# Designing a minibinder against a YCII-related domain

Target, a YCII-related domain-containing protein from Ophiocordyceps australis (possibly one domain of it): MASSIAKKYDFIVLVPDKPNAQAKRLQVRPLHMQKLTPKVESGTWKLGGAILNELPKDDNPNGFNFAGSALICVAENKDQVIQQLRDDVYATEGVWDVDNAQIYPFICATR

Starting minibinder, 93 residues: SSPYEILRAKYRKRVIELLSDVFGLLYDILKILNGKNTDEINMIDNAVIFIRSLVFGNRLSPEELKGIIETLEKIKAYLKKKLPEVIEEAKKQ

Co-folded model of the target and the binder:
Amino acid sequence: MASSIAKKYDFIVLVPDKPNAQAKRLQVRPLHMQKLTPKVESGTWKLGGAILNELPKDDNPNGFNFAGSALICVAENKDQVIQQLRDDVYATEGVWDVDNAQIYPFICATR
Amino acid sequence: SSPYEILRAKYRKRVIELLSDVFGLLYDILKILNGKNTDEINMIDNAVIFIRSLVFGNRLSPEELKGIIETLEKIKAYLKKKLPEVIEEAKKQ
Repeated sequence: MASSIAKKYDFIVLVPDKPNAQAKRLQVRPLHMQKLTPKVESGTWKLGGAILNELPKDDNPNGFNFAGSALICVAENKDQVIQQLRDDVYATEGVWDVDNAQIYPFICATR
Repeated sequence: SSPYEILRAKYRKRVIELLSDVFGLLYDILKILNGKNTDEINMIDNAVIFIRSLVFGNRLSPEELKGIIETLEKIKAYLKKKLPEVIEEAKKQ
């Protein structure tokens, strides 16, 4: 049995956008991406992407029907994951509805 | 580490620094435009996000990273010139 390096765990996260957040999401997206990079480089966030309510109608991301974000976050517990979400510019700028985020411990089978 | 891996790490670090600079400039511009984006700015925004996905989703060679550095330096220079133009145009509105 591998020794526990599991002071930290992976969590799969589905965080919805607030209603009518699309314009704000697109405006803030570059700042979100700028501040996301050190989290990805440190391994704190292993995966991140946008969730859509429906398949895109064309290749123009400005027309995408965004539902929220999906992430894989690394933390000791769920409360730390919630804090990571609340610290993000999408949360502080009113894009993410963190109170309704779905957060589960996650064991990755493939990558 | 081999000379290849040292060079790759150096170029990758430079790419990450340039991405941060470009995203900062894009945010400044998009905030001022406040939804009145041009097609050109939208195209650049989307292209930079695509470049980021390539860098984090792939093990790129030093040659590939150098090409990305050159592209991002051109984008950065363009955005640095564009930002004061967007500011001046916003003052007229």

The site comprised a helical stretch of the target from L26 to E41 and a smaller patch from D59 to N62. Target P30 and M33 offered nonpolar surface between the charged R29 and E41, and the binder met this face with two helices. Every structure and outcome here came from computation, with nothing measured experimentally.

Each trial altered the baseline, meaning the best design up to that point. Below, target residues are labelled as such, and all others belong to the binder.

## Around target Q27 and R29

Trial 1 made the swaps Y27L/R52K. Y27, on helix 1, had rested against target Q27, V28 and L31, and R52, on helix 2, against target M33 and L36. The variant ranked far worse and was dropped. It could not be placed reliably on the target, so its contacts were unknown, and this trial alone could not separate the two swaps.

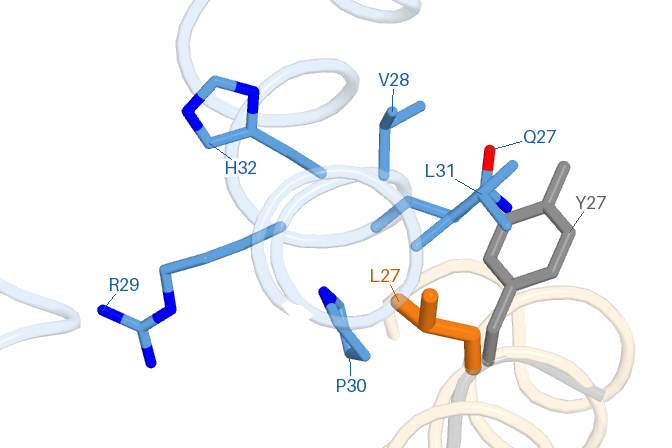
Y27L overlaid on the earlier pose, with the old side chain gray, the new one orange, and target Q27 to H32 blue. Throughout, dashed lines are the polar contacts of just the one model drawn; some don't hold up in repeat predictions, and the text doesn't count them.

Trial 2 tested K31Y/N46Y. K31, on helix 1, had only grazed target Q27, whereas N46, on helix 2, had hydrogen-bonded to target R29 and touched target P61. Predicted affinity fell sharply, and again no dependable arrangement emerged. Either bulky ring may have been hard to accommodate.

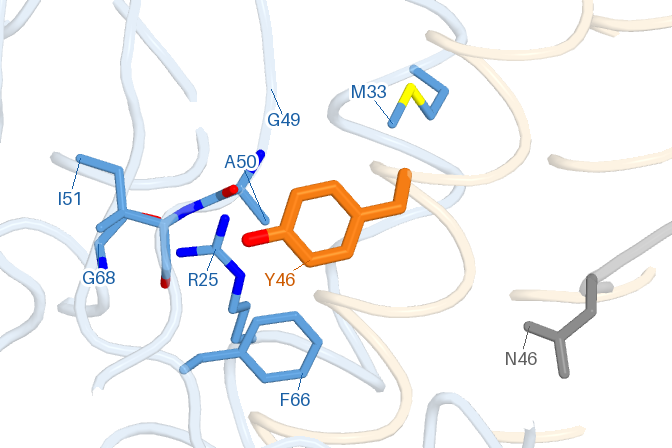
N46Y overlaid on the earlier pose, with target residues including R25, M33 and F66.

Trial 3 applied Y27L alone, replacing the ring that lay across target Q27, V28 and L31. By the model, this design was far less likely to bind, and its position on the target was uncertain. The swap was therefore damaging without R52K, probably because leucine lacks tyrosine's reach and broad, flat surface.

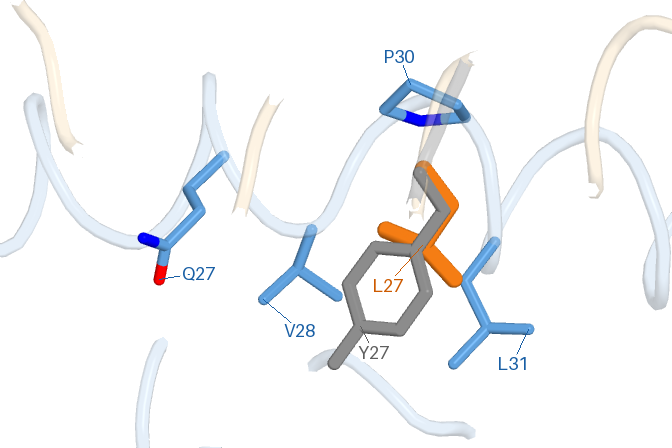
Y27L alone, overlaid on the earlier pose beside target Q27, V28, P30 and L31.

## From target M33 to E41

Trial 4 combined S20D/R52H. S20, on helix 1, had made a backbone hydrogen bond to target Q34, while R52 had leaned on target M33 and L36. The pair ranked better and became the baseline. D20 kept the backbone bond and added another hydrogen bond and packing with target Q34. H52 stayed against target M33 and hydrogen-bonded to target T37. Either new polar pairing could have contributed.

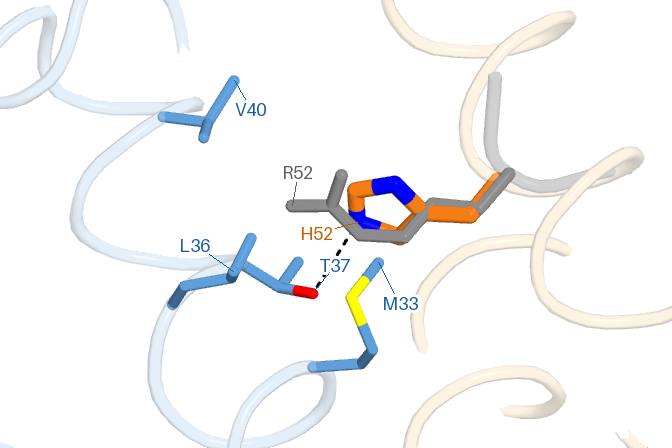
R52H with target M33, L36, T37 and V40.

In trial 5, R12I replaced a helix 1 arginine that had formed a salt bridge with target E41. The swap was computed to be unfavorable. I12 found no lasting partner, and although I16 gained contact with target T37, that apparently did not make up for the lost charge pair.

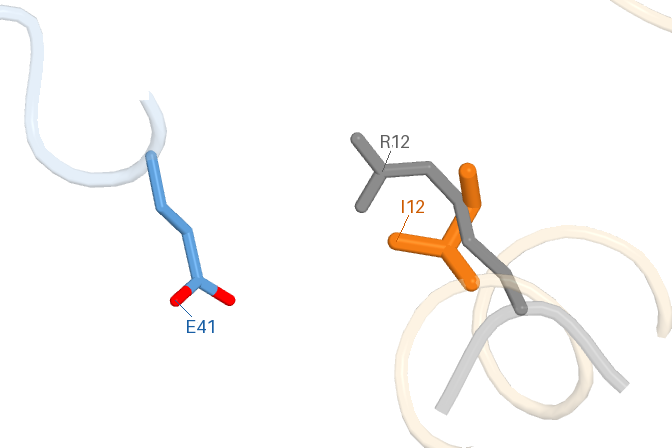
R12I with target E41.

Trial 6, F56D, changed a helix 2 ring that had covered target T37, V40 and E41. Predicted affinity fell. D56 put a negative charge near target E41, and the hydrogen bonds gained in trial 4 disappeared. Repulsion and the loss of nonpolar packing were both plausible causes.

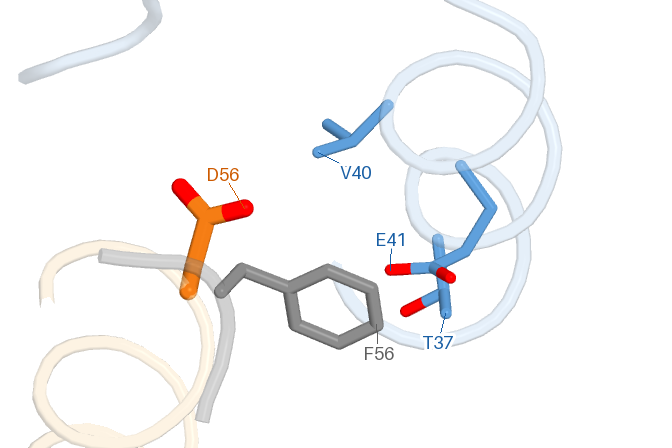
F56D with target T37, V40 and E41.

Trial 7 used D20K to reverse the charge of the residue bonded to target Q34. The ranking hardly moved, and D20 stayed. Lysine retained the packing and backbone bond without the additional hydrogen bond, suggesting that neither that bond nor the negative charge was essential.

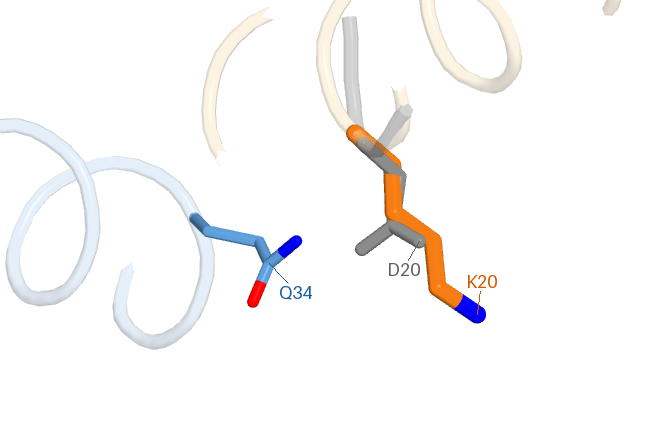
D20K with target Q34.

## Target P30 and its surroundings

Trial 8 introduced L30Y on helix 1, where leucine had touched target P30. Predicted affinity was essentially unchanged, so the swap was not kept. Y30 lay against target Q27 and P30, and both it and G35 made backbone hydrogen bonds to target Q27. N34 lost its own bond to that residue, so gains and losses may have cancelled.

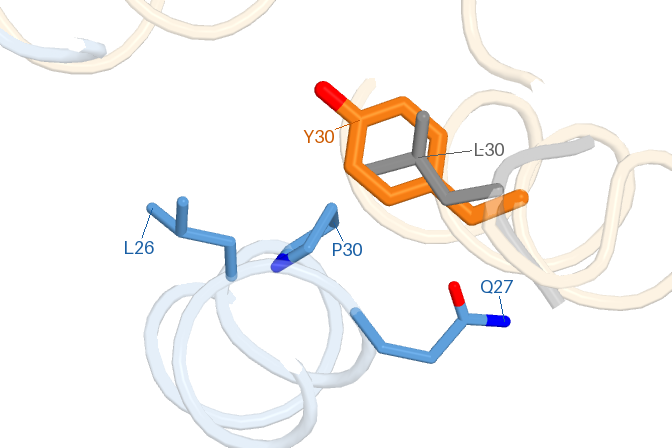
L30Y with target L26, Q27 and P30.

Trial 9, D45Q/N46F, altered two helix 2 partners of target R29. D45 had supplied a salt bridge, and N46 a hydrogen bond along with contact to target P61. The design ranked worse. Q45 hydrogen-bonded to target R29 and touched target P30, F46 kept only the contact with target P61, and N42 gained a bond to target N62. Poorer polar pairing with the arginine was a likely cause, though neither swap was tested alone.

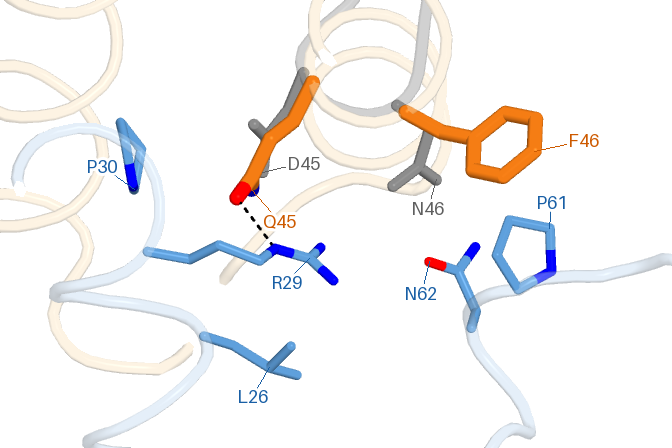
D45Q/N46F with target L26, R29, P30, P61 and N62.

Trial 10 made F23Y/H52R. F23, on helix 1, had spanned target P30, M33 and Q34, and H52 had engaged target M33 and T37. The combination was computed to be strongly unfavorable. Both new residues kept those partners, but N42, I49 and F56 lost packing against target N62, M33 and T37, respectively. The added hydroxyl or the longer arginine may have shifted how helix 2 sat.

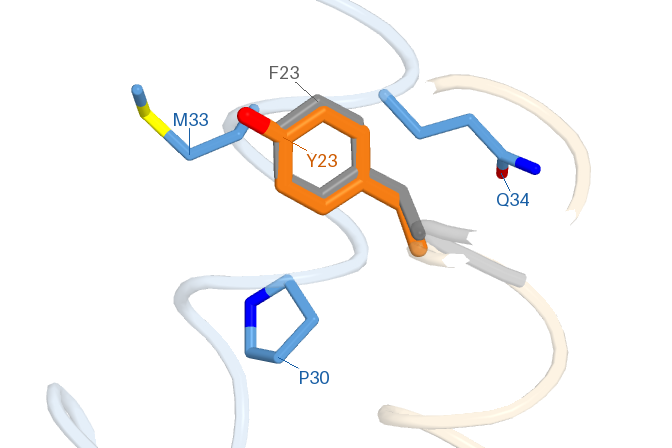
F23Y with target P30, M33 and Q34.

Trial 11 paired D20S/L26W, at helix 1 positions that had contacted target Q34 and P30, respectively. The model found it about as likely to bind as the baseline, which was retained. S20 kept the hydrogen bonding to target Q34, and W26 still met target P30. T38 and D39 gained bonds in the patch at target N60 and N62, perhaps offset by contacts lost from N34, N42 and N46.

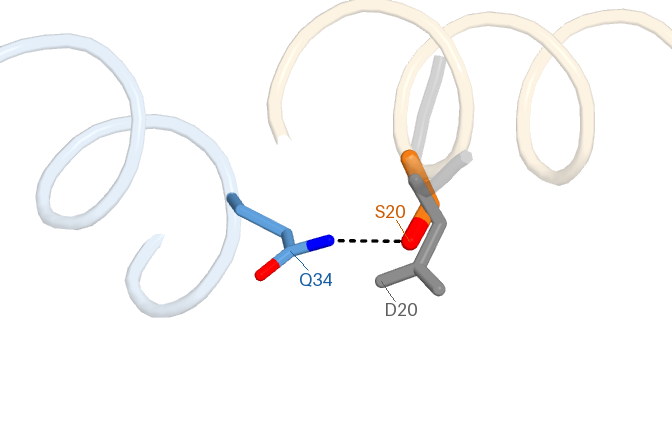
D20S with target Q34.

Trial 12, L30H, returned to the leucine beside target P30. It ranked about level and was set aside. H30 packed against target Q27 and P30 and hydrogen-bonded to the backbone of target L26 and Q27, while D45 lost its salt bridge. As with tyrosine, local gains seemed to be balanced elsewhere.

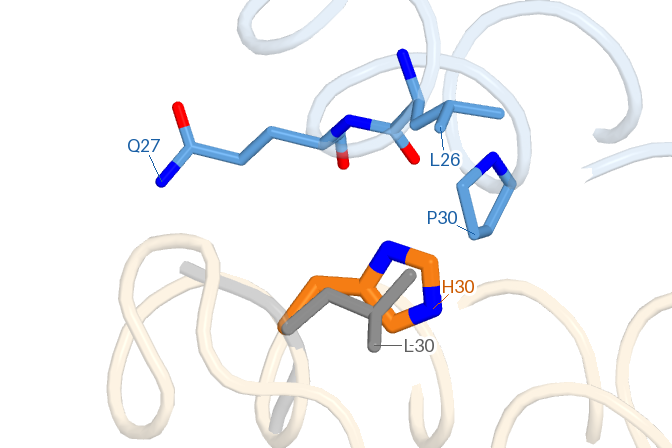
L30H with target L26, Q27 and P30.

## Target N60 to N62 and the helical face

In trial 13, N42V replaced a helix 2 asparagine that had sat against target N62. Predicted affinity rose, making this the new baseline. V42 packed against target P61 and formed a backbone hydrogen bond to target R29. T38 bonded to target N62 and D39 to target N60 and N62, while N34 released target Q27. The small nonpolar side chain probably suited the proline ring and helped seat this end of the helix.

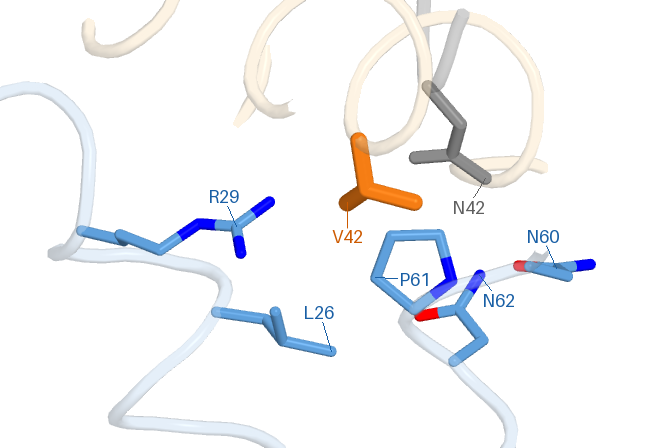
N42V with target L26, R29, N60, P61 and N62.

Trial 14 made L26M, at a leucine resting on target P30. The design ranked far worse. M26 still touched that proline and N34 regained its bond, but L30 lost contact with target Q27, and the bonds from T38 to target N62 and D39 to target N60 were lost. The local contact did not explain the drop, and size alone seemed unlikely to, since tryptophan had been tolerated in trial 11, albeit alongside D20S on an earlier baseline.

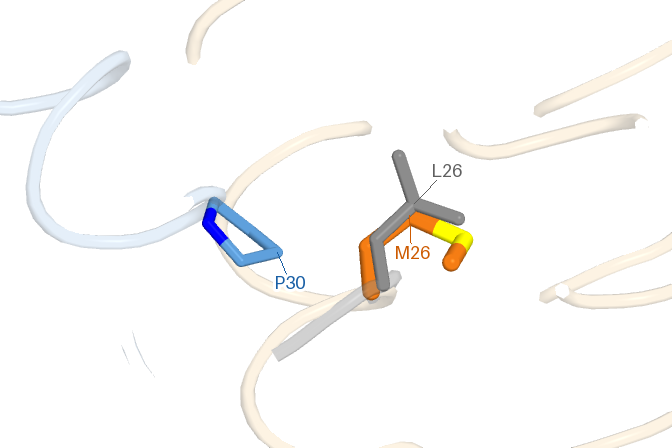
L26M with target P30.

Trial 15 tested L26M/N46Y, changing that same leucine and the asparagine that had engaged target R29 and P61. Predicted affinity fell far below the baseline's. M26 stayed on target P30, while Y46 hydrogen-bonded to target R29 and packed against target R29, P61 and F64. The same T38 and D39 bonds were lost, as was the backbone bond of V42. L26M could have accounted for the fall, leaving the tyrosine's own effect unclear.

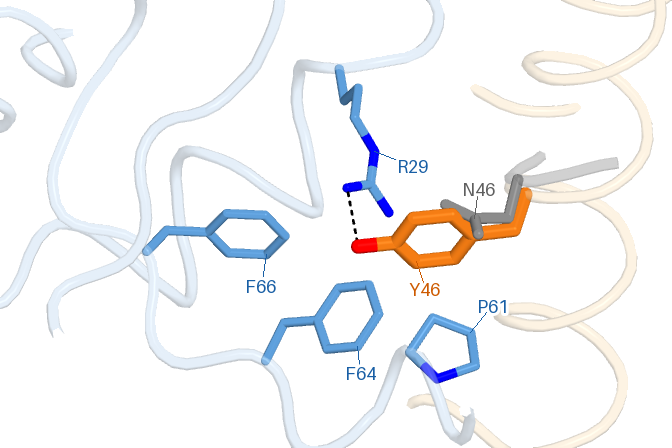
N46Y with target R29, P61, F64 and F66.

Trial 16 applied F56L to the ring over target T37, V40 and E41. The swap was computed to be roughly neutral, and F56 remained. Leucine reached the same residues, and I16 gained contact with target T37. Together with F56D, this suggested that nonpolar packing mattered here more than aromaticity.

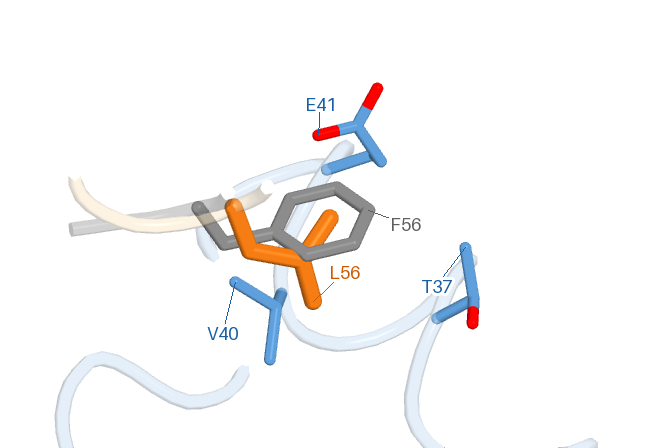
F56L with target T37, V40 and E41.

## The whole interface

The best design came from trial 13 and carried S20D/N42V/R52H. It ranked far better than the start, and its interface was predicted with confidence.

Final sequence: SSPYEILRAKYRKRVIELLDDVFGLLYDILKILNGKNTDEIVMIDNAVIFIHSLVFGNRLSPEELKGIIETLEKIKAYLKKKLPEVIEEAKKQ

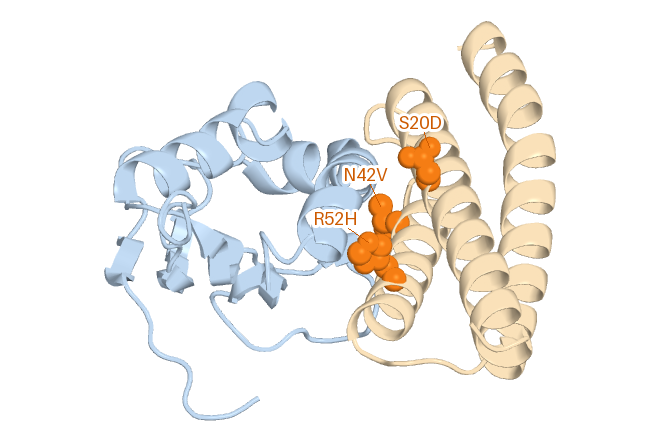
The final complex, with the target pale blue, the binder pale orange, and the side chains changed by S20D/N42V/R52H as orange spheres.

The predictions favored a largely nonpolar center, with F23, L26, Y27 and I49 covering the surface from target V28 to Q34, and phenylalanine or leucine at 56. Around it, they favored complementary charges, with R12 facing target E41 and D45, supported by N46, facing target R29. A small nonpolar valine at 42 suited target P61, flanked by hydrogen bonds from T38 and D39. Histidine appeared preferable to arginine at 52, although that swap was never isolated. Positions 20 and 30 tolerated varied side chains.

By the same predictions, the changes to avoid were leucine at 27, methionine at 26, loss of the positive charge at 12, and an acidic residue at 56 beside target E41. Tyrosine at 23 and aromatic rings at 46 also warranted caution, though they were seen only alongside other swaps.